Editing a minibinder against a mandelate racemase family protein

The target is a mandelate racemase/muconate lactonizing enzyme C-terminal domain-containing protein from Hyphomicrobiales: MGSPGSRDAVVACQAVRAAVGPDMRLMVDTGGRHNFTEAVRLGRAPEELDFFWFEDPLAEDDIYNYTEPREKLTIPLMATKYSPGGFYSYPIWISSKTTDYLRGDVAVKDGLTGILKAAGLADAFRMNFEIHHGNSLNNIAQIHAALSIVNTGLFEVFLPSEAQQYGILDDLVVDSDGYINSHPQAGPRCRD

The starting design is a 63-residue minibinder: GGATIYFYSKNSLDSQVDALLKILRKVLGMSKEEAFAYTRDFLRKQFGMSDEEIEAILAKMRQ

Predicted complex (target, then binder):
């Protein structure tokens, strides 16, 4: 039973790449909602569209199944932003080589101290560590952590929530008045 | 089930703002005025930019 959201994620990746052209570096994060078969199928689209990485293809407690997308896709994988166990979650991901990049969130990874330790650990294994900023650069702790470590160089620039959710939320959305009211009423949602 | 698509932060800021405007207009169908208003608010809130910095960038995009 495939996820109804995986086709919508493919459509979103296609639409964004078409809009911005071939040279913009793009990433996609599918929220860890897919099983490994769906992740492989879904991941071929951002791979073909030259996306820079595929984030959270599977749940972050589903580490053993990461071998499938890692072996079958060439697009780099990004995981570990919410991996359970805080700072101590990283060694198994590093030793098993089930992700290409590591990520951390100050709120989930034992605060600023935990993030700095995780970045240092990643650096010792010569892996990049990326701070998850979420939807706001006003998260002072995340910004301070990013400025304090040498192996991060990326901040996210998120698309509007409507663009992020465009093709995926049509099947799963509990109706959002803001989404419906802010979009041109050119036709039914199926045209969106 | 949501998919989040985002830019690599090491792209130049100008190219990221240009891409955002293209997405707002071409994918979401916003008018030019709506897209610029959204982008001002986004840059202010997400990047903490001053109004002067924001308008300098957007002036480049009005061509």
């Amino acid at each position: 039973m495939g996820s109804p959201g995986s086709r919508d994620a493919v459509v979103a990746c296609q639409a964004v790449r078409a809009a911005v052209g071939p040279d913009m570096r793009l990433m996609v994060d599918t929220g860890g909602r897919h099983n490994f078969t769906e992740a492989v199928r879904l991941g071929r689209a951002p791979e073909e569209l030259d996306f820079f990485w595929f984030e959270d293809p599977l749940a972050e407690d589903d580490i053993y199944n990461y071998t499938e997308p890692r072996e079958k896709l060439t697009i780099p994988l990004m995981a570990t932003k919410y991996s359970p166990g805080g700072f101590y979650s990283y060694p198994i991901w590093i030793s098993s080589k089930t992700t290409d990049y590591l990520r951390g969130d100050v709120a989930v990874k034992d605060g600023l101290t935990g993030i700095l330790k995780a970045a240092g650990l990643a650096d010792a294994f010569r892996m990049n560590f990326e701070i998850h900023h979420g939807n706001s650069l006003n998260n002072i702790a995340q910004i301070h952590a990013a400025l304090s470590i040498v192996n991060t160089g990326l901040f996210e620039v998120f698309l509007p929530s409507e663009a992020q959710q465009y093709g995926i939320l049509d099947d799963l959305v509990v109706d959002s008045d803001g989404y419906i009211n802010s979009h041109p009423q050119a036709g039914p949602r199926c045209r969106d | 089930g949501g998919a989040t698509i985002y830019f690599y932060s090491k792209n130049s800021l100008d190219s990221q703002v240009d891409a955002l405007l293209k997405i707002l207009r071409k994918v979401l169908g916003m008018s030019k005025e709506e897209a610029f208003a959204y982008t001002r608010d986004f840059l202010r809130k997400q990047f903490g930019m001053s109004d002067e910095e924001i308008e300098a960038i957007l002036a480049k995009m009005r061509q």

The binder's first strand pairs with the target strand running from R25 to D29. Its side chains and helices also meet a hydrophobic helix face (target A12 to V20) and the stretch from target L154 to P160. All structures and binding changes here are computed by a model, not measured. Edits are always in the binder, and each trial is compared with the baseline, the best design so far.

Problem: What do Y to M at position 6 and Y to V at position 8 do?

Solution: Predicted affinity is about the same, so the baseline stays. Binder Y6 hydrogen-bonds to target W53, E55 and R103, whereas M6 only rests against target M27. V8 loses the backbone bond to target R25, and the pose shifts. The contacts do not explain why these losses cost so little.

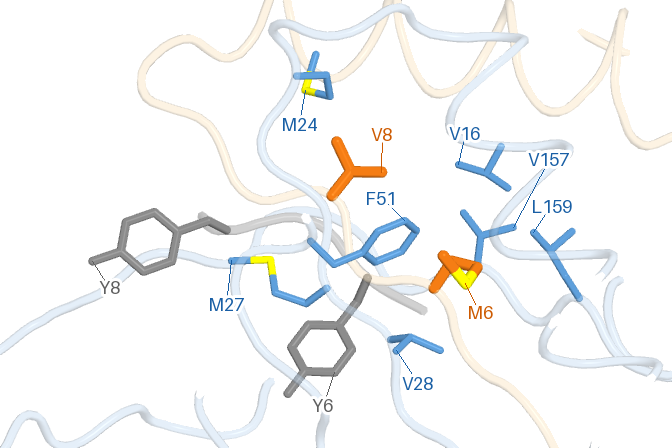
Y6M and Y8V near target M24 and M27, with the old binder laid onto the new pose (old side chains gray, new orange, target blue). Here and below, any dashes link polar atoms that lie close in one sampled model; the text goes by what most predictions agree on, which may be fewer bonds.

Problem: How does the binder fare with F to I at position 7 and Y to R at position 8?

Solution: The pair is predicted to be harmless but no improvement. In a shifted pose, binder I7 keeps target M24 but loses L26, V157 and L159. Binder R8 forms a salt bridge with target E130, which may offset the lost packing.

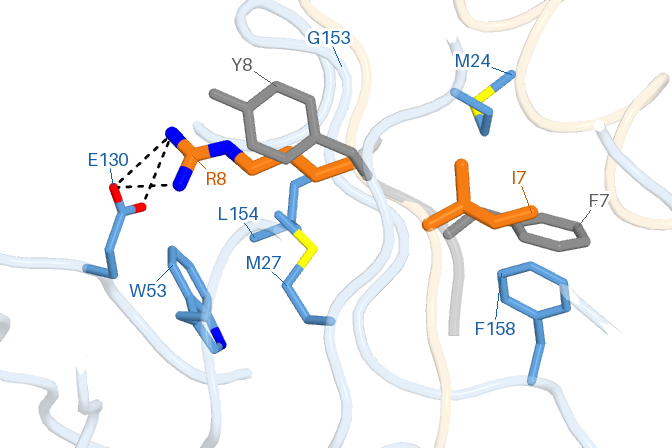
F7I and Y8R with target M24, W53 and E130.

Problem: What follows from Q to T at position 16, F to Y at 42 and F to H at 47?

Solution: Predicted affinity hardly changes, and the baseline stands. The pose shifts, and binder Y42 adds hydrogen bonds to the backbone of target E156 and F158. Binder T16 and H47 give up their predecessors' packing on target V157, with H47 moving to F155. Gains and losses may cancel.

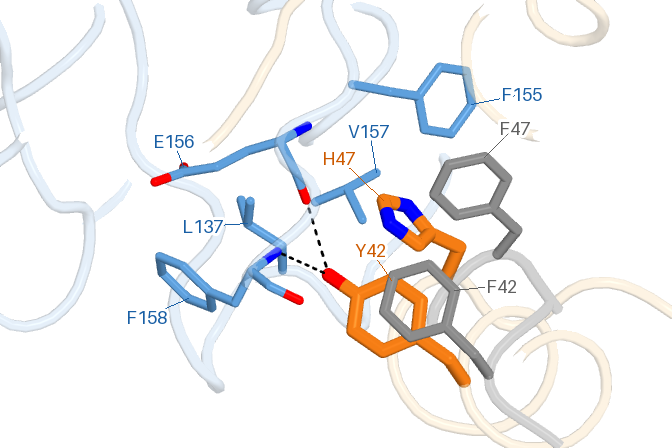
F42Y and F47H with target F155 through F158.

Problem: What about S to F at position 9, N to E at 11 and V to Y at 27?

Solution: Predicted affinity decreases sharply, and no reliable pose emerges. In the baseline, binder S9 lies against target L154 and F155, N11 against M24, and V27 against A15. Aromatic rings may crowd the places of S9 and V27, but neither edit is tested alone.

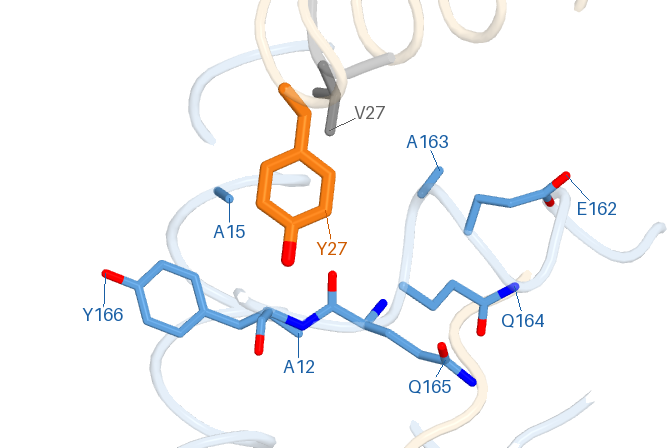
V27Y near target A12, A15 and Y166.

Problem: What is the effect of Y to L at position 8, K to Y at 22 and L to I at 28?

Solution: The set is predicted to diminish binding greatly. Binder Y8 normally covers target R25, M27 and L154, L28 touches P160, and K22 only grazes A19. The variant cannot be placed with confidence, leaving the cause unclear.

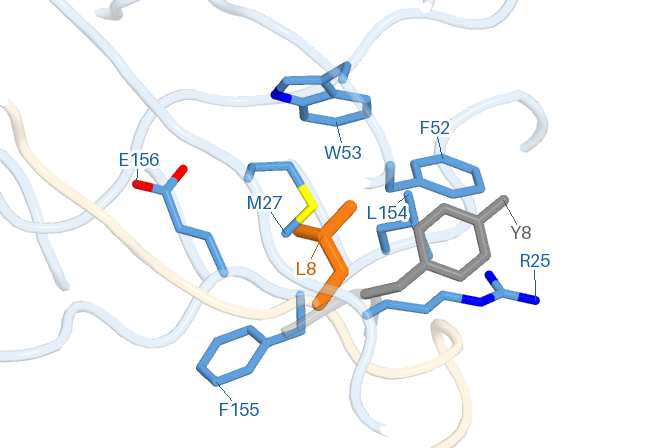
Y8L near target R25, M27 and L154.

Problem: How do Y to I at position 8, A to K at 19 and F to H at 47 turn out?

Solution: Predicted affinity is far lower, with no dependable pose. Binder A19 sits against target V20, where a long, charged lysine may fit poorly. H47 and a branched residue at 8 have each appeared in tolerated sets, which casts some suspicion on K19.

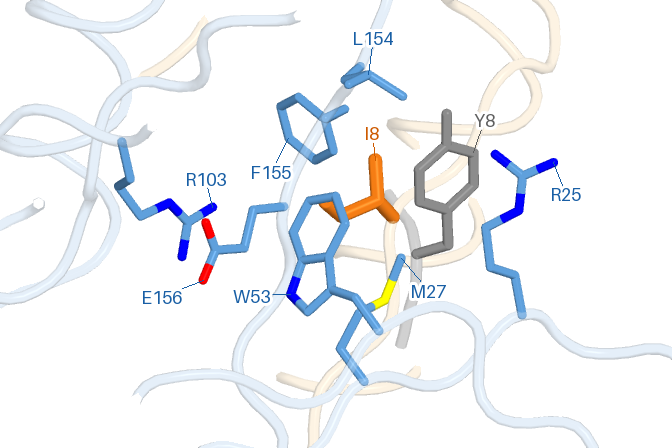
Y8I near target R25, M27 and W53.

Problem: What happens with Y to R at both positions 6 and 8, plus A to Q at 19?

Solution: These edits are predicted to be very harmful, and the pose is uncertain. Binder R8 is tolerated in trial 2, so R6 and Q19 are likelier causes. R6 would put positive charge near target R103, and Q19 a larger, polar group against target V20.

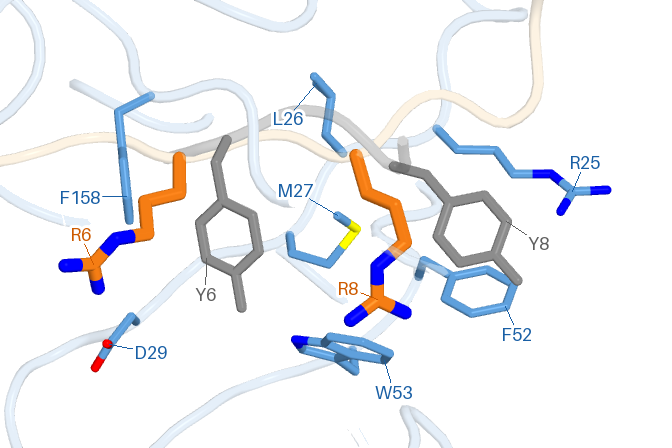
Y6R and Y8R laid onto the earlier pose, near target R25, M27 and D29.

Problem: What comes of G to S at position 1 and I to F at position 5?

Solution: Predicted affinity increases greatly, and this becomes the baseline. Binder S1 hydrogen-bonds to target S161 through both backbone and side chain. F5 occupies the same pocket as I5, lined by target A12, C13, V16, V28, F51 and L159, and may fill it better. The pose shifts so that binder F5 and A3 pair with the backbone of target V157 and L159, while Y6 trades target W53 for hydrogen bonds to D29 and K81. More extensive strand pairing plausibly contributes, though the edits share the credit.

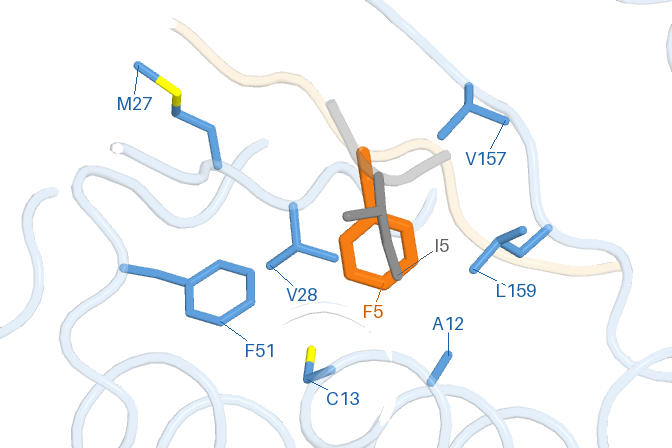
I5F among target A12, C13, V28, F51 and L159.

Problem: What do Y to Q at position 8, K to R at 22 and Q to N at 46 bring?

Solution: They are predicted to boost binding, and all are carried forward. Binder Q8 keeps the backbone bond to target R25 and adds a hydrogen bond to the backbone of T152. N46 bonds to target H133, which Q46 only brushes, while R22 stays peripheral. The new polar contacts may account for the gain.

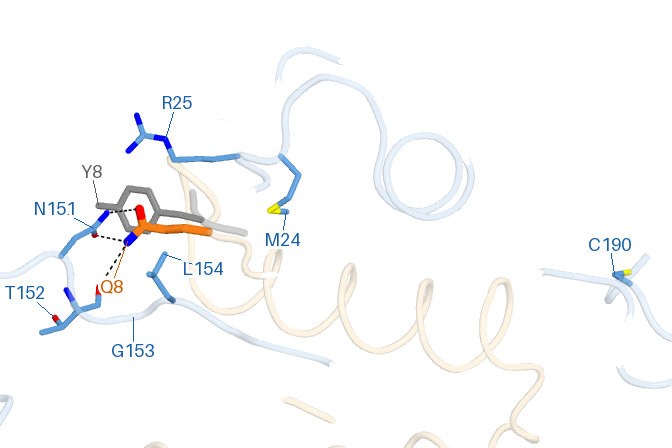
Y8Q with target R25, T152 and L154.

Problem: Where do F to K at position 5, F to L at 7 and N to S at 46 lead?

Solution: Predicted affinity is much lower. The binder takes a different pose, with K5 and S46 making no lasting contact and L7 moving from target M24, L26 and F155 to F52 and W53. Burying lysine's charge in the hydrophobic pocket of binder F5 would probably be costly.

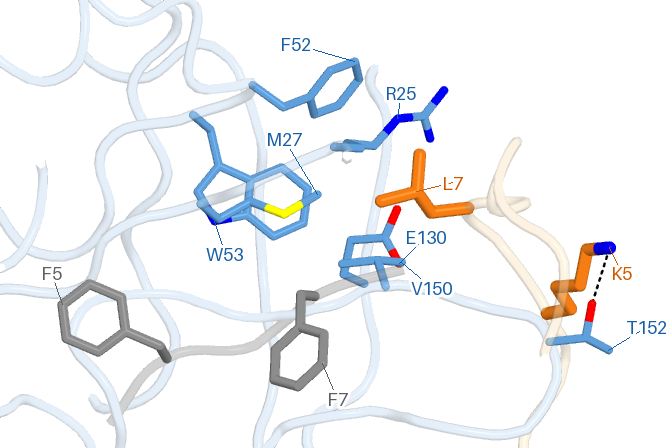
F5K and F7L near target F52 and W53, with the old binder laid onto the new pose.

Problem: What results from S to A at position 1, Y to E at 6 and Q to H at 8?

Solution: Predicted affinity decreases, so the baseline holds. Binder A1 loses the side-chain bond to target S161, and H8 the bond to target T152. In the shifted pose, E6 forms a salt bridge with target R103 but sits near acidic E55 and E156, where repulsion may outweigh that gain.

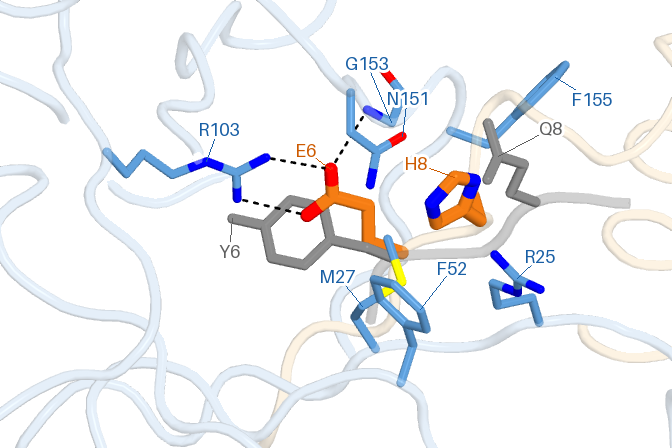
Y6E and Q8H with target R25, M27 and R103.

Problem: How does the design respond to L to N at position 20, V to P at 27 and N to E at 46?

Solution: The combination is predicted to be strongly harmful and yields no trustworthy pose. Binder L20 normally packs against target F155, V27 against A15 and L159, and N46 bonds to H133. Asparagine removes hydrophobic surface and proline can break a helix, so either could disrupt this face.

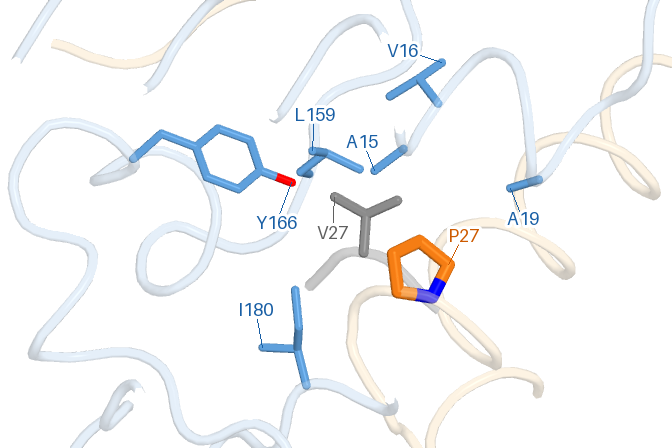
V27P near target A15, V16 and L159.

Problem: What about Q to A at position 16, V to F at 17 and K to R at 45?

Solution: Predicted affinity decreases steeply. Binder A16 and F17 still touch target F155, and R45 just reaches target N135. Elsewhere, binder L43 leaves F155, and Q8 and N46 lose their side-chain hydrogen bonds. The bulkier F17 may disturb its neighbors, but the contacts hardly explain so large a drop.

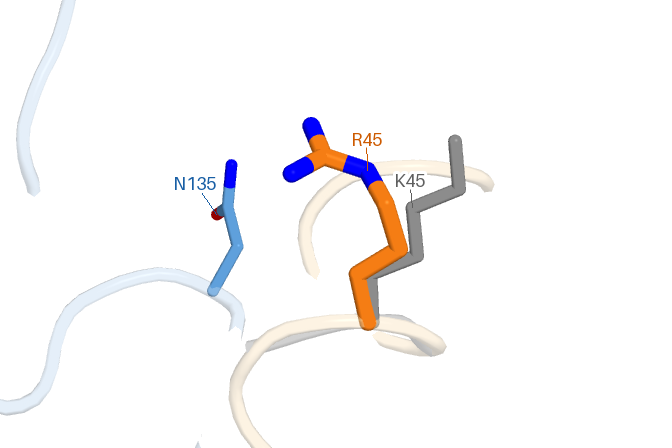
K45R near target N135, with the old binder laid onto the new pose.

Problem: What do F to Y at position 42 and L to R at position 43 do together?

Solution: They are predicted to diminish binding severely. Both original residues pack on target F155; now R43 has no stable partner and Y42 moves toward target V157 and P160. Binder A3 and F5 lose their backbone bonds to target L159 and V157. Since Y42 is tolerated in trial 3, the charge at 43 is the likelier cause.

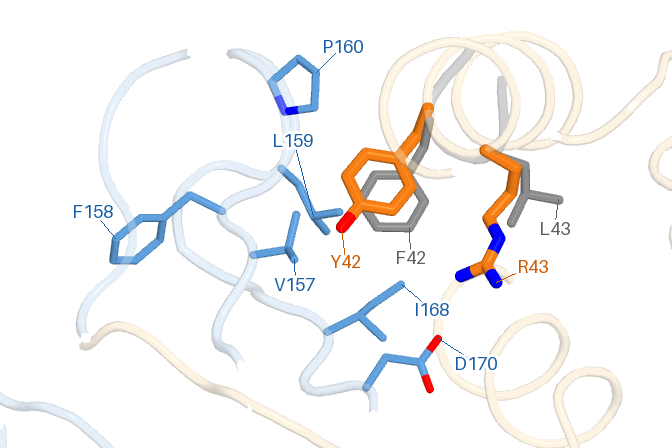
F42Y and L43R near target V157, L159 and P160, with the old binder laid onto the new pose.

Problem: What is the outcome of F to H at position 5, Y to M at 6 and K to M at 26?

Solution: Predicted affinity is far lower. The pose changes, leaving binder H5 and M6 only skimming the region of target V173, while M26 keeps target A19. M6 is tolerated in trial 1, on an earlier baseline, which suggests that polar histidine suits the hydrophobic pocket poorly.

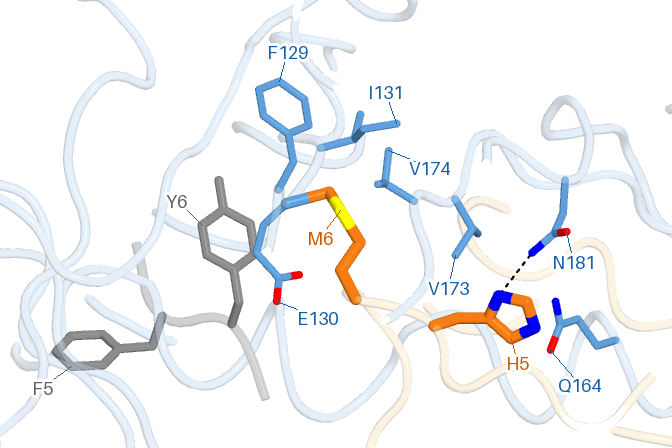
F5H and Y6M near target V173 and V174, with the old binder laid onto the new pose.

Problem: How do G to Q at position 2 and A to W at position 19 fare?

Solution: The pair is predicted to be very harmful, with no convincing pose. In the baseline, the backbone of binder G2 bonds to target R33, and binder A19 nestles against target V20 and M24. Either spot may lack room for a large side chain.

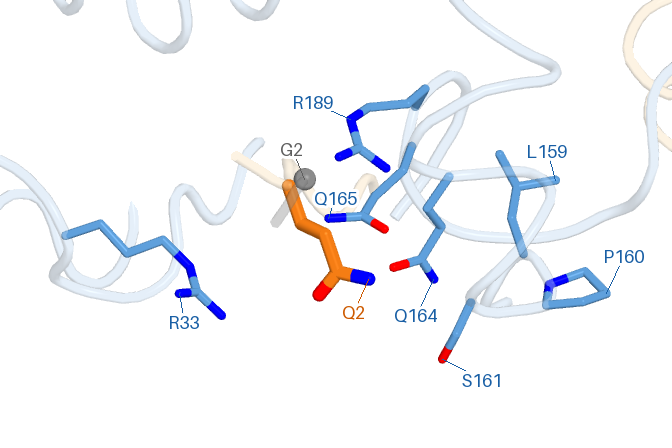
G2Q near target R33 and S161.

Problem: What follows from F to Y at position 7, M to L at 30 and G to E at 48?

Solution: Predicted affinity decreases greatly. Binder Y7 keeps most of F7's contacts, but the pose shifts and Q8 and N46 lose their bonds to target T152 and H133. Positions 30 and 48 stay off the interface. A partly buried hydroxyl or a strained binder loop could be responsible; the contacts do not settle it.

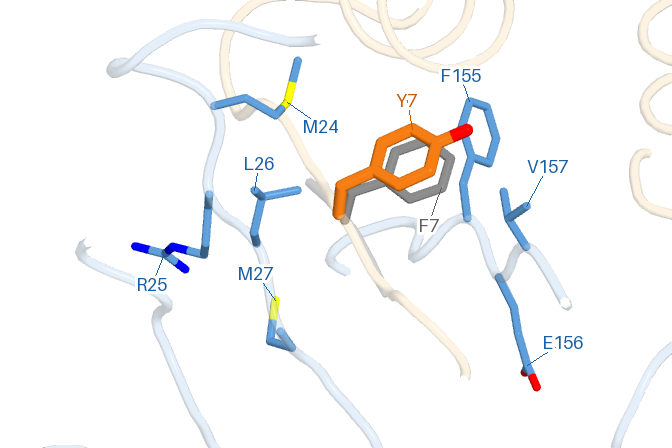
F7Y with target M24, L26 and F155.

Problem: What happens with K to E at position 10, L to F at 13 and F to Y at 42?

Solution: The set is predicted to be helpful and becomes the baseline. Binder E10 removes a positive charge near target R25, and F13 replaces leucine against target F155. Y42 also stays on F155 and adds a hydrogen bond to the backbone of target E156. These changes apparently outweigh the loss of binder Q8's and N46's side-chain bonds, though none is isolated.

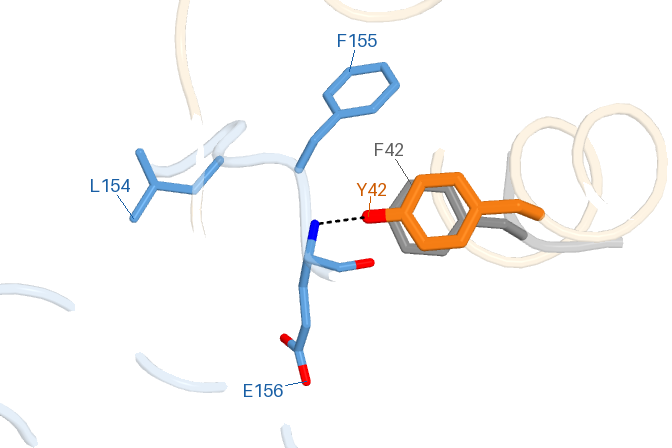
F42Y with target L154, F155 and E156.

The best design combines trials 8, 9 and 18, and has a confidently modelled interface and far higher predicted affinity than the start: SGATFYFQSENSFDSQVDALLRILRKVLGMSKEEAFAYTRDYLRKNFGMSDEEIEAILAKMRQ

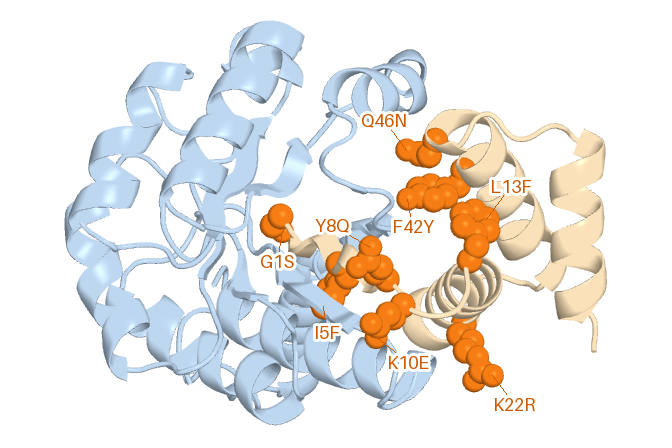
The whole final complex, with the target pale blue, the binder pale orange and side chains that differ from the start as orange spheres.

The predictions favor a binder strand that pairs on both edges, with target R25 to D29 on one side and F155 to S161 on the other. Along it they favor phenylalanine at 5 for the hydrophobic pocket, phenylalanine at 7 against target M24 and L26, and tyrosine at 6 for target D29 and R103. Serine at 1 and glycine at 2 suit the end near target S161, while position 8 tolerates some variety.

On the binder's helices, the predictions favor hydrophobic side chains around target F155 (F13, V17, L20, L43 and F47), with Y42 adding a bond to the target backbone. Binder A19, I23 and V27 cover the target helix. Judging from combined edits, the things to avoid are polar or charged groups at 5, 20 and 43, charge at 6, anything larger than alanine at 19, a ring or proline at 27, and perhaps positive charge at 10.